The target is a DUF2695 domain-containing protein from Bacteria, possibly one domain of a longer chain: MPLSRELFFDLFDFLDVELEYQACQDDFLLTRTFLEEHNVDVETVRDFLEANGAYCDCEVLFNVAERFEE
The starting design is a nanobody, numbered here sequentially from its first residue: DVQLVESGGGSVQAGGSLRLSCAASGKLSDIFAVGWFRQAPGKEREGVAAGIVSENRFYYADSVKGRFTVSLDNAENTVYLQMNSLKPEDTALYYCAASLGTSRRLGVPSVYAYWGQGTQVTVSS

Here is the predicted structure of the unmutated complex.
Amino acid sequence: MPLSRELFFDLFDFLDVELEYQACQDDFLLTRTFLEEHNVDVETVRDFLEANGAYCDCEVLFNVAERFEE
Amino acid sequence: DVQLVESGGGSVQAGGSLRLSCAASGKLSDIFAVGWFRQAPGKEREGVAAGIVSENRFYYADSVKGRFTVSLDNAENTVYLQMNSLKPEDTALYYCAASLGTSRRLGVPSVYAYWGQGTQVTVSS
Repeated sequence: MPLSRELFFDLFDFLDVELEYQACQDDFLLTRTFLEEHNVDVETVRDFLEANGAYCDCEVLFNVAERFEE
Repeated sequence: DVQLVESGGGSVQAGGSLRLSCAASGKLSDIFAVGWFRQAPGKEREGVAAGIVSENRFYYADSVKGRFTVSLDNAENTVYLQMNSLKPEDTALYYCAASLGTSRRLGVPSVYAYWGQGTQVTVSS
């Protein structure tokens, strides 16, 4: 995994809040914003997100977050 | 409490279409999110499509993008799943689910408190 499990959950929490106030733009805008705030290069995470079926912020929550449930 | 009843399942040949319906016991406007899930024998339940009711915008698993479409009928308090270009791997028990919470992790089954009994879809080659 390109991030710790804890940082992934922090990302999901961030997206969960931010998408209430900003519509998804069919890109990784919010995800990039979060990662940059945590000094993470989005390109180290992008391949993982796309491999798990996410091509935008909402799809990170729909397709990636379920991988971390239990 | 919300009761959900799925219908519209059946058997179809590959390439065919089916439309699933999910009738809710209350107003759709009182529901935060709806989702469609499916479970094939011996597999885990997986998210197919879901969205926030008030936003009327839906997201799909990669395996069904371009083939499946969710729509809402607020007058009939019914959620639909239009399934086109069906493949044998779409064979599963399909569930409608609803959440009254606030989480947008809509592919996660535990987000949903209310579930239908499921409707079987079988796609033959």
Every structure and every outcome below was computed, not measured, so real binding in an experiment could turn out differently.

### Trial 1: R104M/R105L

Both mutations fell in CDR3, the longest binding loop. In the template, the backbone of R104 hydrogen-bonded to the target's D16 while its side chain packed against L19. Next to it, R105 packed on F12 and formed a salt bridge with D13. All four target residues lie in helices.

The double mutant underperformed the template in silico, so the template was kept. The model gave no dependable placement for M104 or L105, so new contacts can't be described. A likely reason is lost charge: two positive side chains facing an acidic surface became neutral. The trial can't say which mutation mattered more.

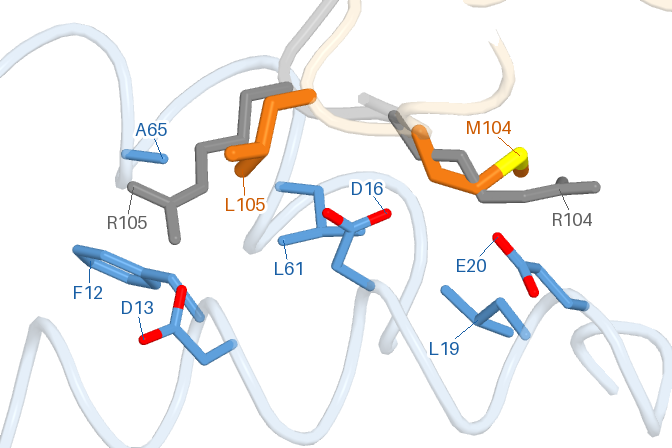
R104M/R105L near the target's F12, D13, D16 and L19, with the old side chains in gray, the new ones in orange and the target's residues in blue. Throughout, dashed lines are the polar contacts of just the one model drawn; the discussion ignores those that don't recur across predictions.

### Trial 2: S103N

S103 sits just before the two arginines in CDR3. In the template it made only slight contact with the target's D16.

Predicted affinity was essentially unchanged, and the template stayed as it was. N103 touched D16 as lightly as serine had. Serine and asparagine are both small, polar and uncharged, which probably explains why the exchange made so little difference.

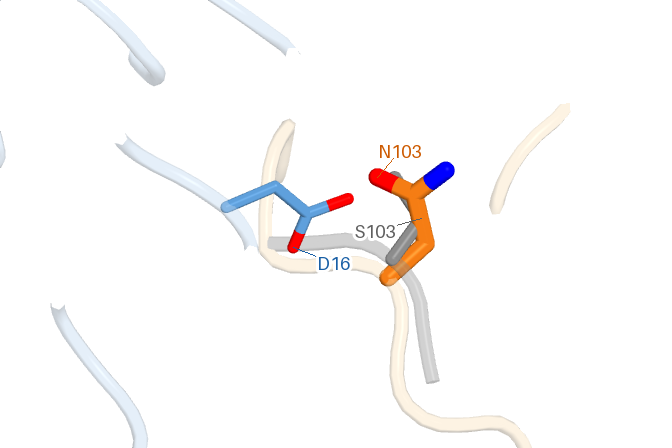
S103N beside the target's D16.

### Trial 3: A50K

A50, in CDR2, packed its small methyl side chain against F62, an aromatic residue on a target helix. The mutation put a long, positively charged lysine there.

The calculation disfavored K50, and alanine was retained. The new side chain had no reliable modelled position, so its contacts are unknown. Lysine is both bulkier than alanine and charged, and either property could plausibly suit a spot against F62 poorly.

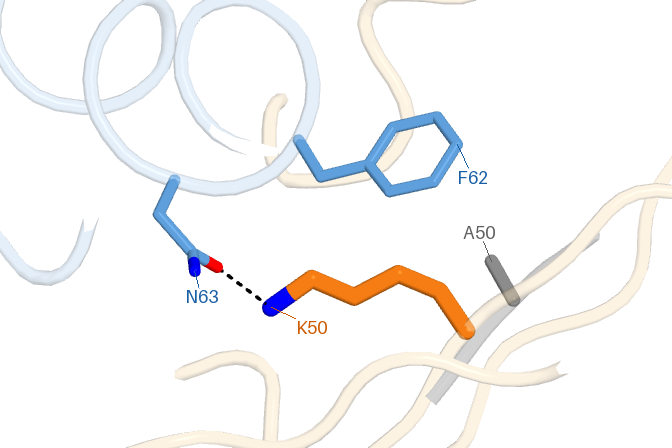
A50K near the target's F62 and N63.

### Trial 4: R104V

This trial changed R104 alone. As before, the arginine's backbone hydrogen-bonded to D16 and its side chain lay against L19. Valine is shorter, uncharged and purely hydrophobic.

V104 was a much poorer predicted binder, and the template did not change. The model offered no trustworthy view of the new contacts. Valine could still favor a greasy neighbor such as L19, but it is probably too short to replace arginine's reach, and it brings no charge to an acidic area.

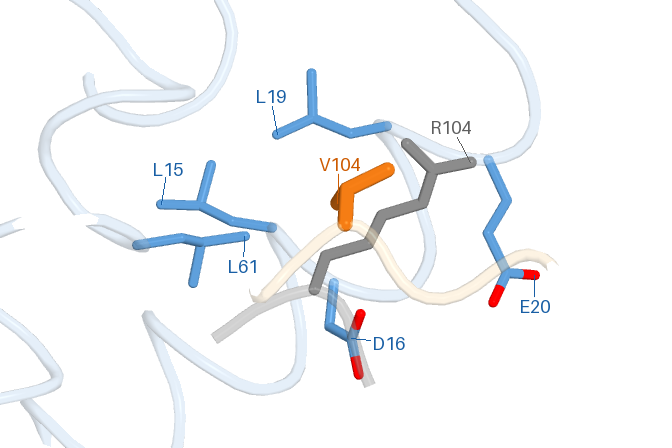
R104V near the target's D16, L19 and E20.

### Trial 5: R104H

The same arginine, with its backbone hydrogen bond to D16 and its packing on L19, was next replaced by histidine, which has a polar aromatic ring.

The result was a near tie with the template, which was kept. H104 preserved the backbone hydrogen bond to D16 and the packing on L19, and it also packed on the neighboring E20. Histidine is larger than valine and more polar, which may be why it could stand in for arginine here.

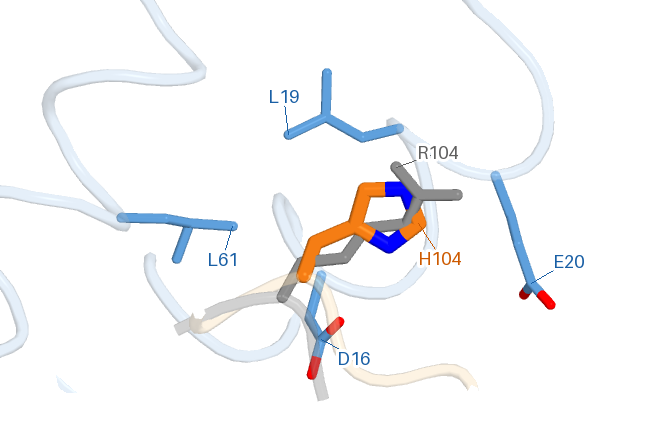
R104H near the target's D16, L19 and E20.

### Trial 6: R104T/L106V

Two CDR3 positions changed together. R104 had its usual contacts with D16 and L19, while L106 packed on the target's F62. Threonine is small and polar; valine is a slightly shorter hydrophobic residue than leucine.

Predicted binding was far weaker, and neither mutation was carried forward. The modelled interface was too uncertain to show what T104 or V106 touched. Both replacements are smaller than the originals, so lost contact area is a reasonable suspect, but the two effects can't be separated.

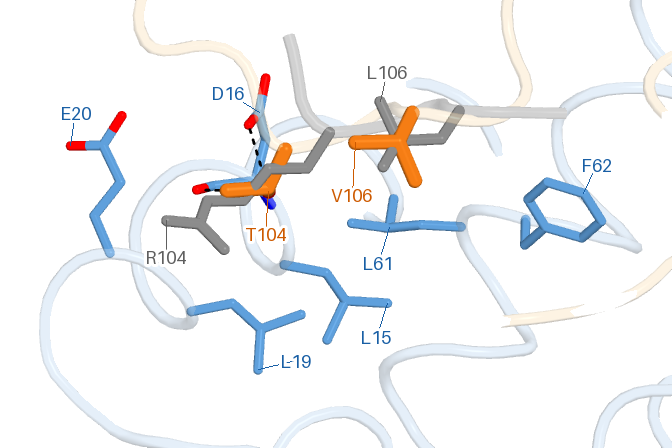
R104T/L106V near the target's D16, L19 and F62.

### Trial 7: A50F

This trial returned to A50, the small CDR2 residue resting on F62, and replaced it with phenylalanine. On paper, two aromatic rings could stack.

The calculation ranked F50 below alanine, so the template remained in place. No new contacts could be read with confidence. Phenylalanine is hydrophobic, unlike the lysine of trial 3, yet both lowered the predicted affinity. What they share is size, which suggests there is little spare room at this position.

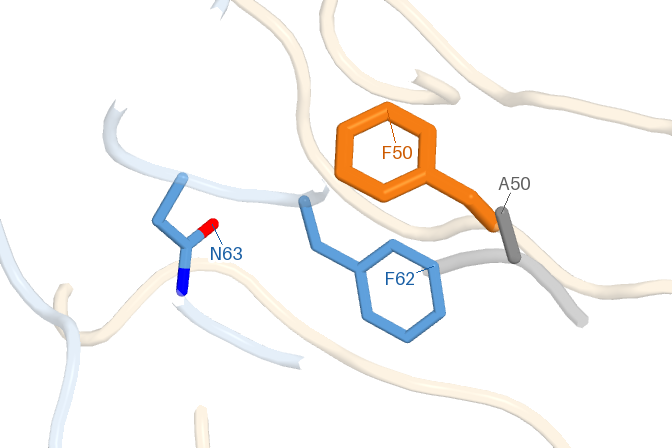
A50F near the target's F62 and N63.

### Trial 8: Y59V/G107M

Y59, in CDR2, packed on the target's C58 and F62. G107, in CDR3, only grazed L61, F62 and E66. The mutations replaced a large aromatic residue with a small aliphatic one, and gave the glycine position a long, flexible side chain.

The pair was a poorer predicted binder than the template, which was left unchanged. Neither new residue had a dependable placement. The added bulk at 107 might have disturbed the loop, or the lost ring at 59 might have cost contact; this trial alone can't distinguish them.

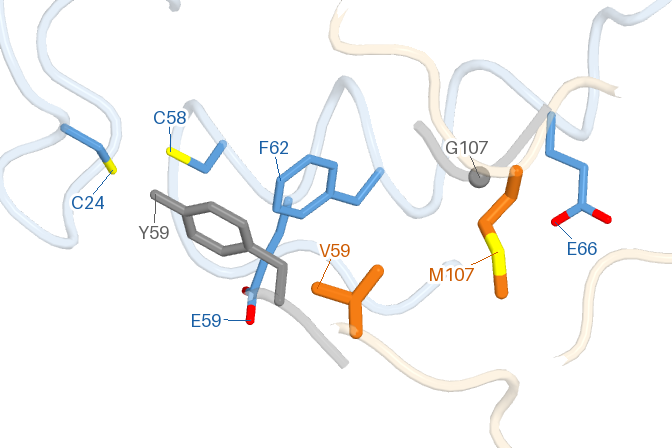
Y59V/G107M near the target's C58, F62 and E66.

### Trial 9: S110I

S110 lies late in CDR3, where it made a faint contact with the target's E69. Isoleucine is larger and hydrophobic.

The prediction barely moved, and serine was kept. I110 had no steady contact with the target. Since the original touch was so light, losing it probably cost little.

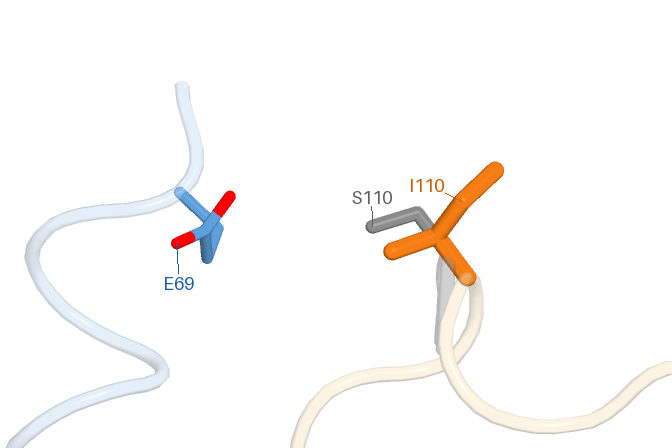
S110I near the target's E69.

### Trial 10: Y59F/R105E

Phenylalanine replaced Y59, removing its hydroxyl group but keeping the ring that packed on C58 and F62. At the same time, glutamate replaced R105, reversing the charge of a residue that packed on F12 and formed a salt bridge with D13.

The double mutant was disfavored by the calculation, and the template stood. Its contacts could not be modelled with confidence. The simplest inference is repulsion between E105 and the nearby acidic D13, though Y59F was never tested by itself and its share is unknown.

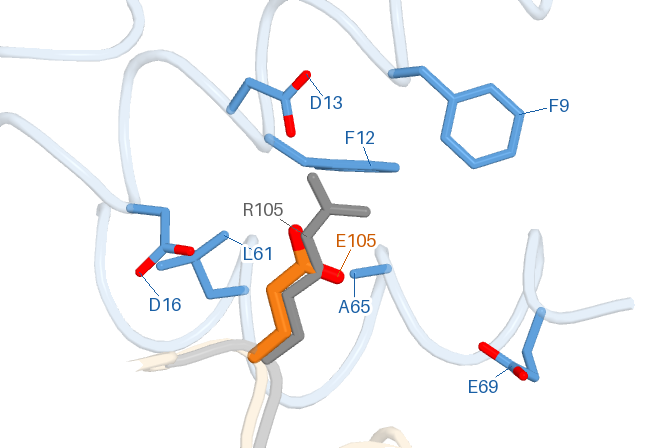
R105E near the target's F12, D13 and D16.

### Trial 11: Y59V

Here Y59 was changed alone. The tyrosine packed on C58 and F62; valine offered a smaller, entirely hydrophobic side chain.

V59 outperformed tyrosine in silico and became part of the new template. It packed on C58 and F62 as tyrosine had, and on E59 as well. A compact hydrophobic side chain may simply fit this patch more closely. The comparison with trial 8 is instructive: the two designs differed only by G107M, so the methionine accounts for that pair's poorer prediction.

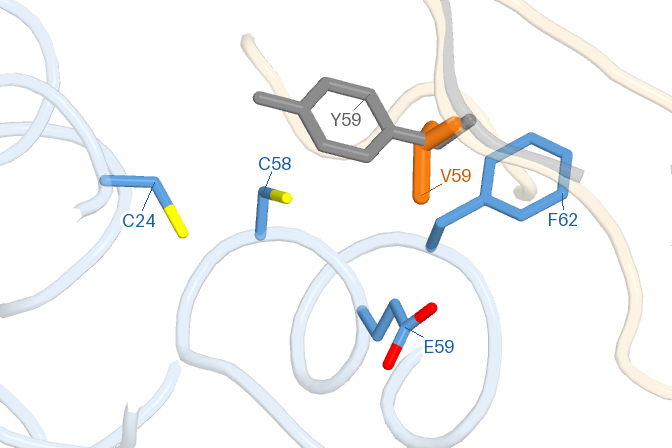
Y59V near the target's C58, E59 and F62.

### Trial 12: R105M

In the updated template, R105 packed on F12 and formed salt bridges with both D13 and D16. Methionine is long and flexible, but uncharged.

The calculation saw no real difference, and arginine was kept. M105 still packed on F12 but lost both salt bridges, and S103 lost a hydrogen bond to D16. Elsewhere, the backbone of G47 gained a hydrogen bond to E66, and V108 began packing on A65. These gains, together with the retained hydrophobic contact, may have offset the losses.

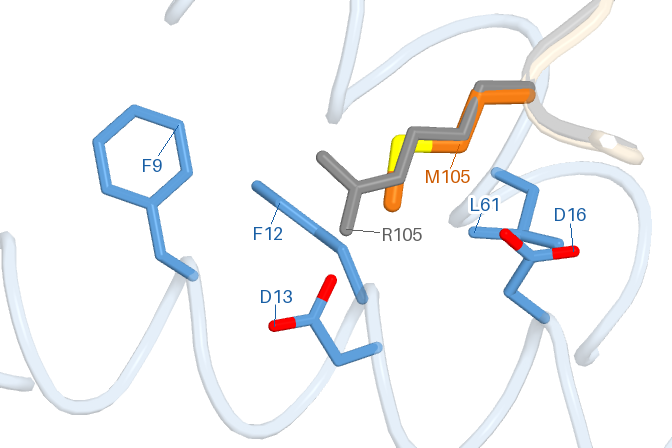
R105M near the target's F12, D13 and D16.

### Trial 13: N56D

N56 is in CDR2 but had no steady contact with the target. Aspartate is similar in size and adds a negative charge.

Predicted affinity held level, and the template was unchanged. D56 did not reach the target either, which probably explains the flat result.

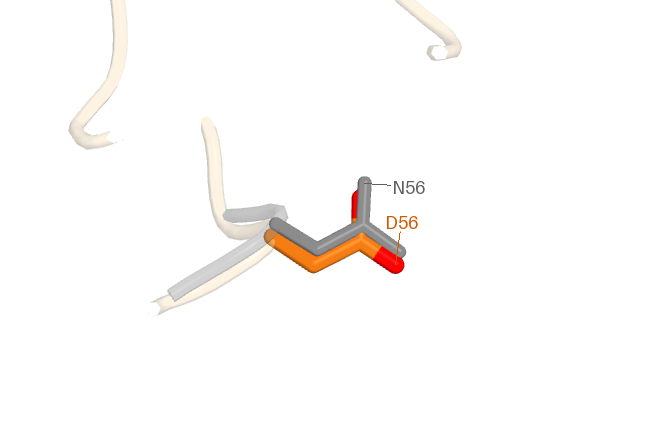
N56D, with no target residue close enough to be drawn.

### Trial 14: F32Y/L100T

F32, in CDR1, and L100, in CDR3, both lacked steady target contacts. The first mutation added a hydroxyl group to an aromatic ring; the second exchanged a hydrophobic residue for a smaller polar one.

The pair scored no clear gain or loss, so neither change was adopted. Y32 lightly touched E20, while T100 still made no steady contact. Nearby, R104 gained a salt bridge with E20 and S103 lost its hydrogen bond to D16, shifts that may have roughly cancelled.

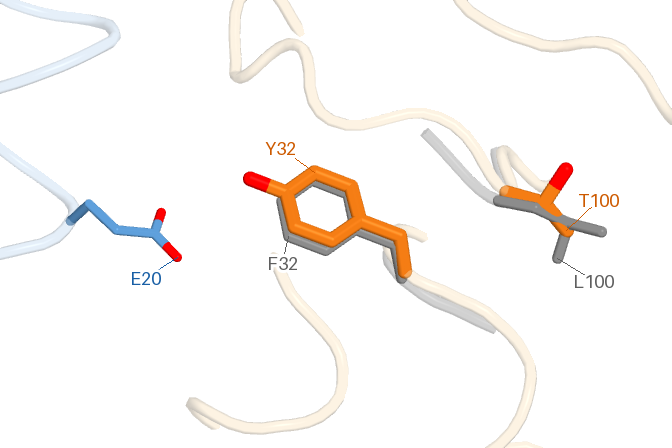
F32Y/L100T near the target's E20.

### Trial 15: N56D/T102S

N56D was tried again, now with T102S. N56 had no steady contact, and T102, in CDR3, only brushed D16. Serine keeps threonine's hydroxyl group but lacks its methyl group.

The double mutant was predicted to bind about as well as the template, which was retained. D56 remained away from the target, and S102 kept the same faint touch on D16. Such a conservative change at the edge of the contact would be expected to matter little.

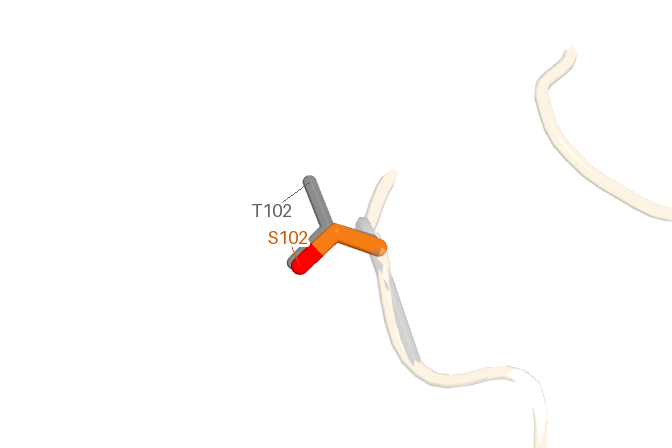
T102S, with no target residue close enough to be drawn.

### Trial 16: V108R/V111A

V108, near the end of the target-facing part of CDR3, packed on E69. V111, farther along the loop, had no steady contact. The mutations introduced a long, positively charged arginine at 108 and a smaller alanine at 111.

Predicted binding was far stronger, and both mutations entered the template. R108 packed on E66, and its backbone hydrogen-bonded to the same residue. R104 also gained packing on E20, although S103 lost its hydrogen bond to D16 and R105 its salt bridge there. A positive side chain suits this glutamate-rich stretch, a plausible source of the gain. A111 still touched nothing steadily, but the two mutations were not tested separately.

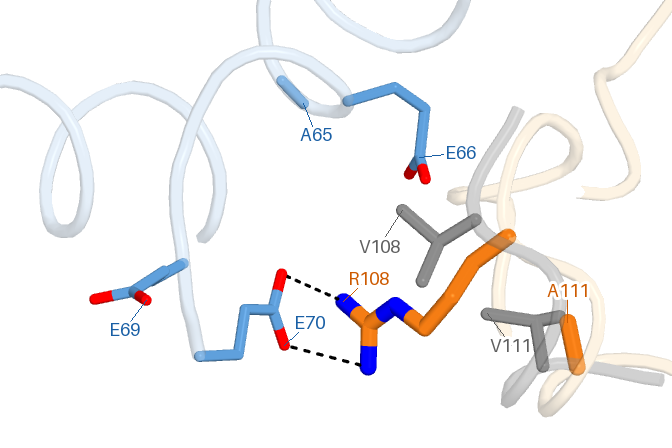
V108R/V111A near the target's E66, E69 and E70.

### Trial 17: R105L

In the latest template, R105 packed on F12 and formed salt bridges with D13 and E70, the latter in a loop at the chain's end. Leucine is hydrophobic and cannot form salt bridges.

L105 was a far poorer predicted binder, and arginine stayed. The model gave no reliable contacts for leucine. Lost charge may contribute, but it is not a full explanation: methionine also lacked charge, yet it roughly matched arginine in the earlier template. The contacts don't show why leucine fared so differently.

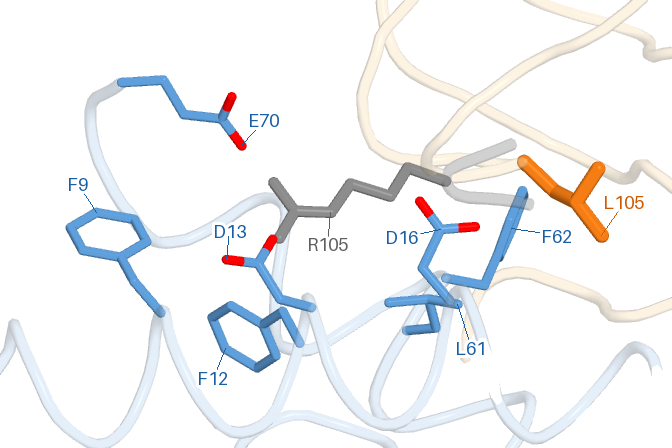
R105L, laid onto the template's pose, near the target's F12, D13 and E70.

The best predicted design was therefore the template from trial 16, carrying Y59V, V108R and V111A, and it ranked far above the starting design in silico: DVQLVESGGGSVQAGGSLRLSCAASGKLSDIFAVGWFRQAPGKEREGVAAGIVSENRFVYADSVKGRFTVSLDNAENTVYLQMNSLKPEDTALYYCAASLGTSRRLGRPSAYAYWGQGTQVTVSS

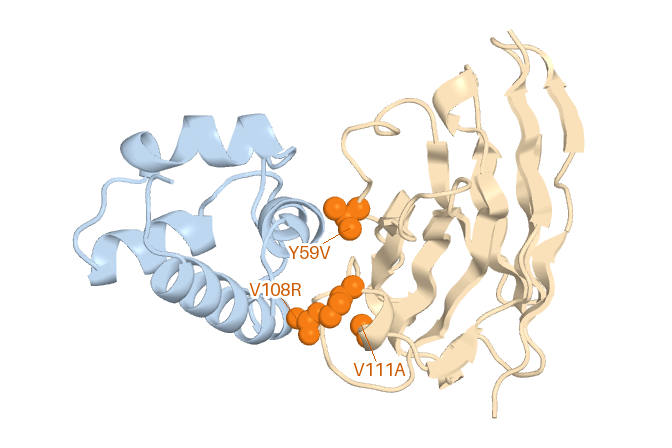
The whole final complex, with the target in pale blue, the binder in pale orange and the side chains that differ from the start as orange spheres.

### What this target wants from a binder

The predictions favor a binder that combines compact hydrophobic contacts with positive charge, because the target's surface places F12, L19 and F62 among many acidic residues.

Around F62, position 50 favors small alanine; both lysine and phenylalanine lowered the prediction. Position 59 favors valine over tyrosine. L106 also packs on F62, but its replacement was tested only alongside R104T. Glycine is preferred to methionine at 107.

Facing the acidic helix, position 104 favors arginine, with histidine about equal and valine much poorer. Position 105 favors arginine for its contacts with F12, D13 and E70. Methionine was tolerated in one template, leucine is best avoided, and glutamate looks unpromising, though it was tested only with Y59F. Arginine at 108 suits the area around E66, with the reservation that V111A arrived with it.

In the final model, R57 and K65 form salt bridges with D26 and E59. Neither was varied, so keeping them is a sensible default, not a tested lesson. Positions 56, 102, 103 and 110 touched the target lightly or not at all, and the changes tried there made little predicted difference.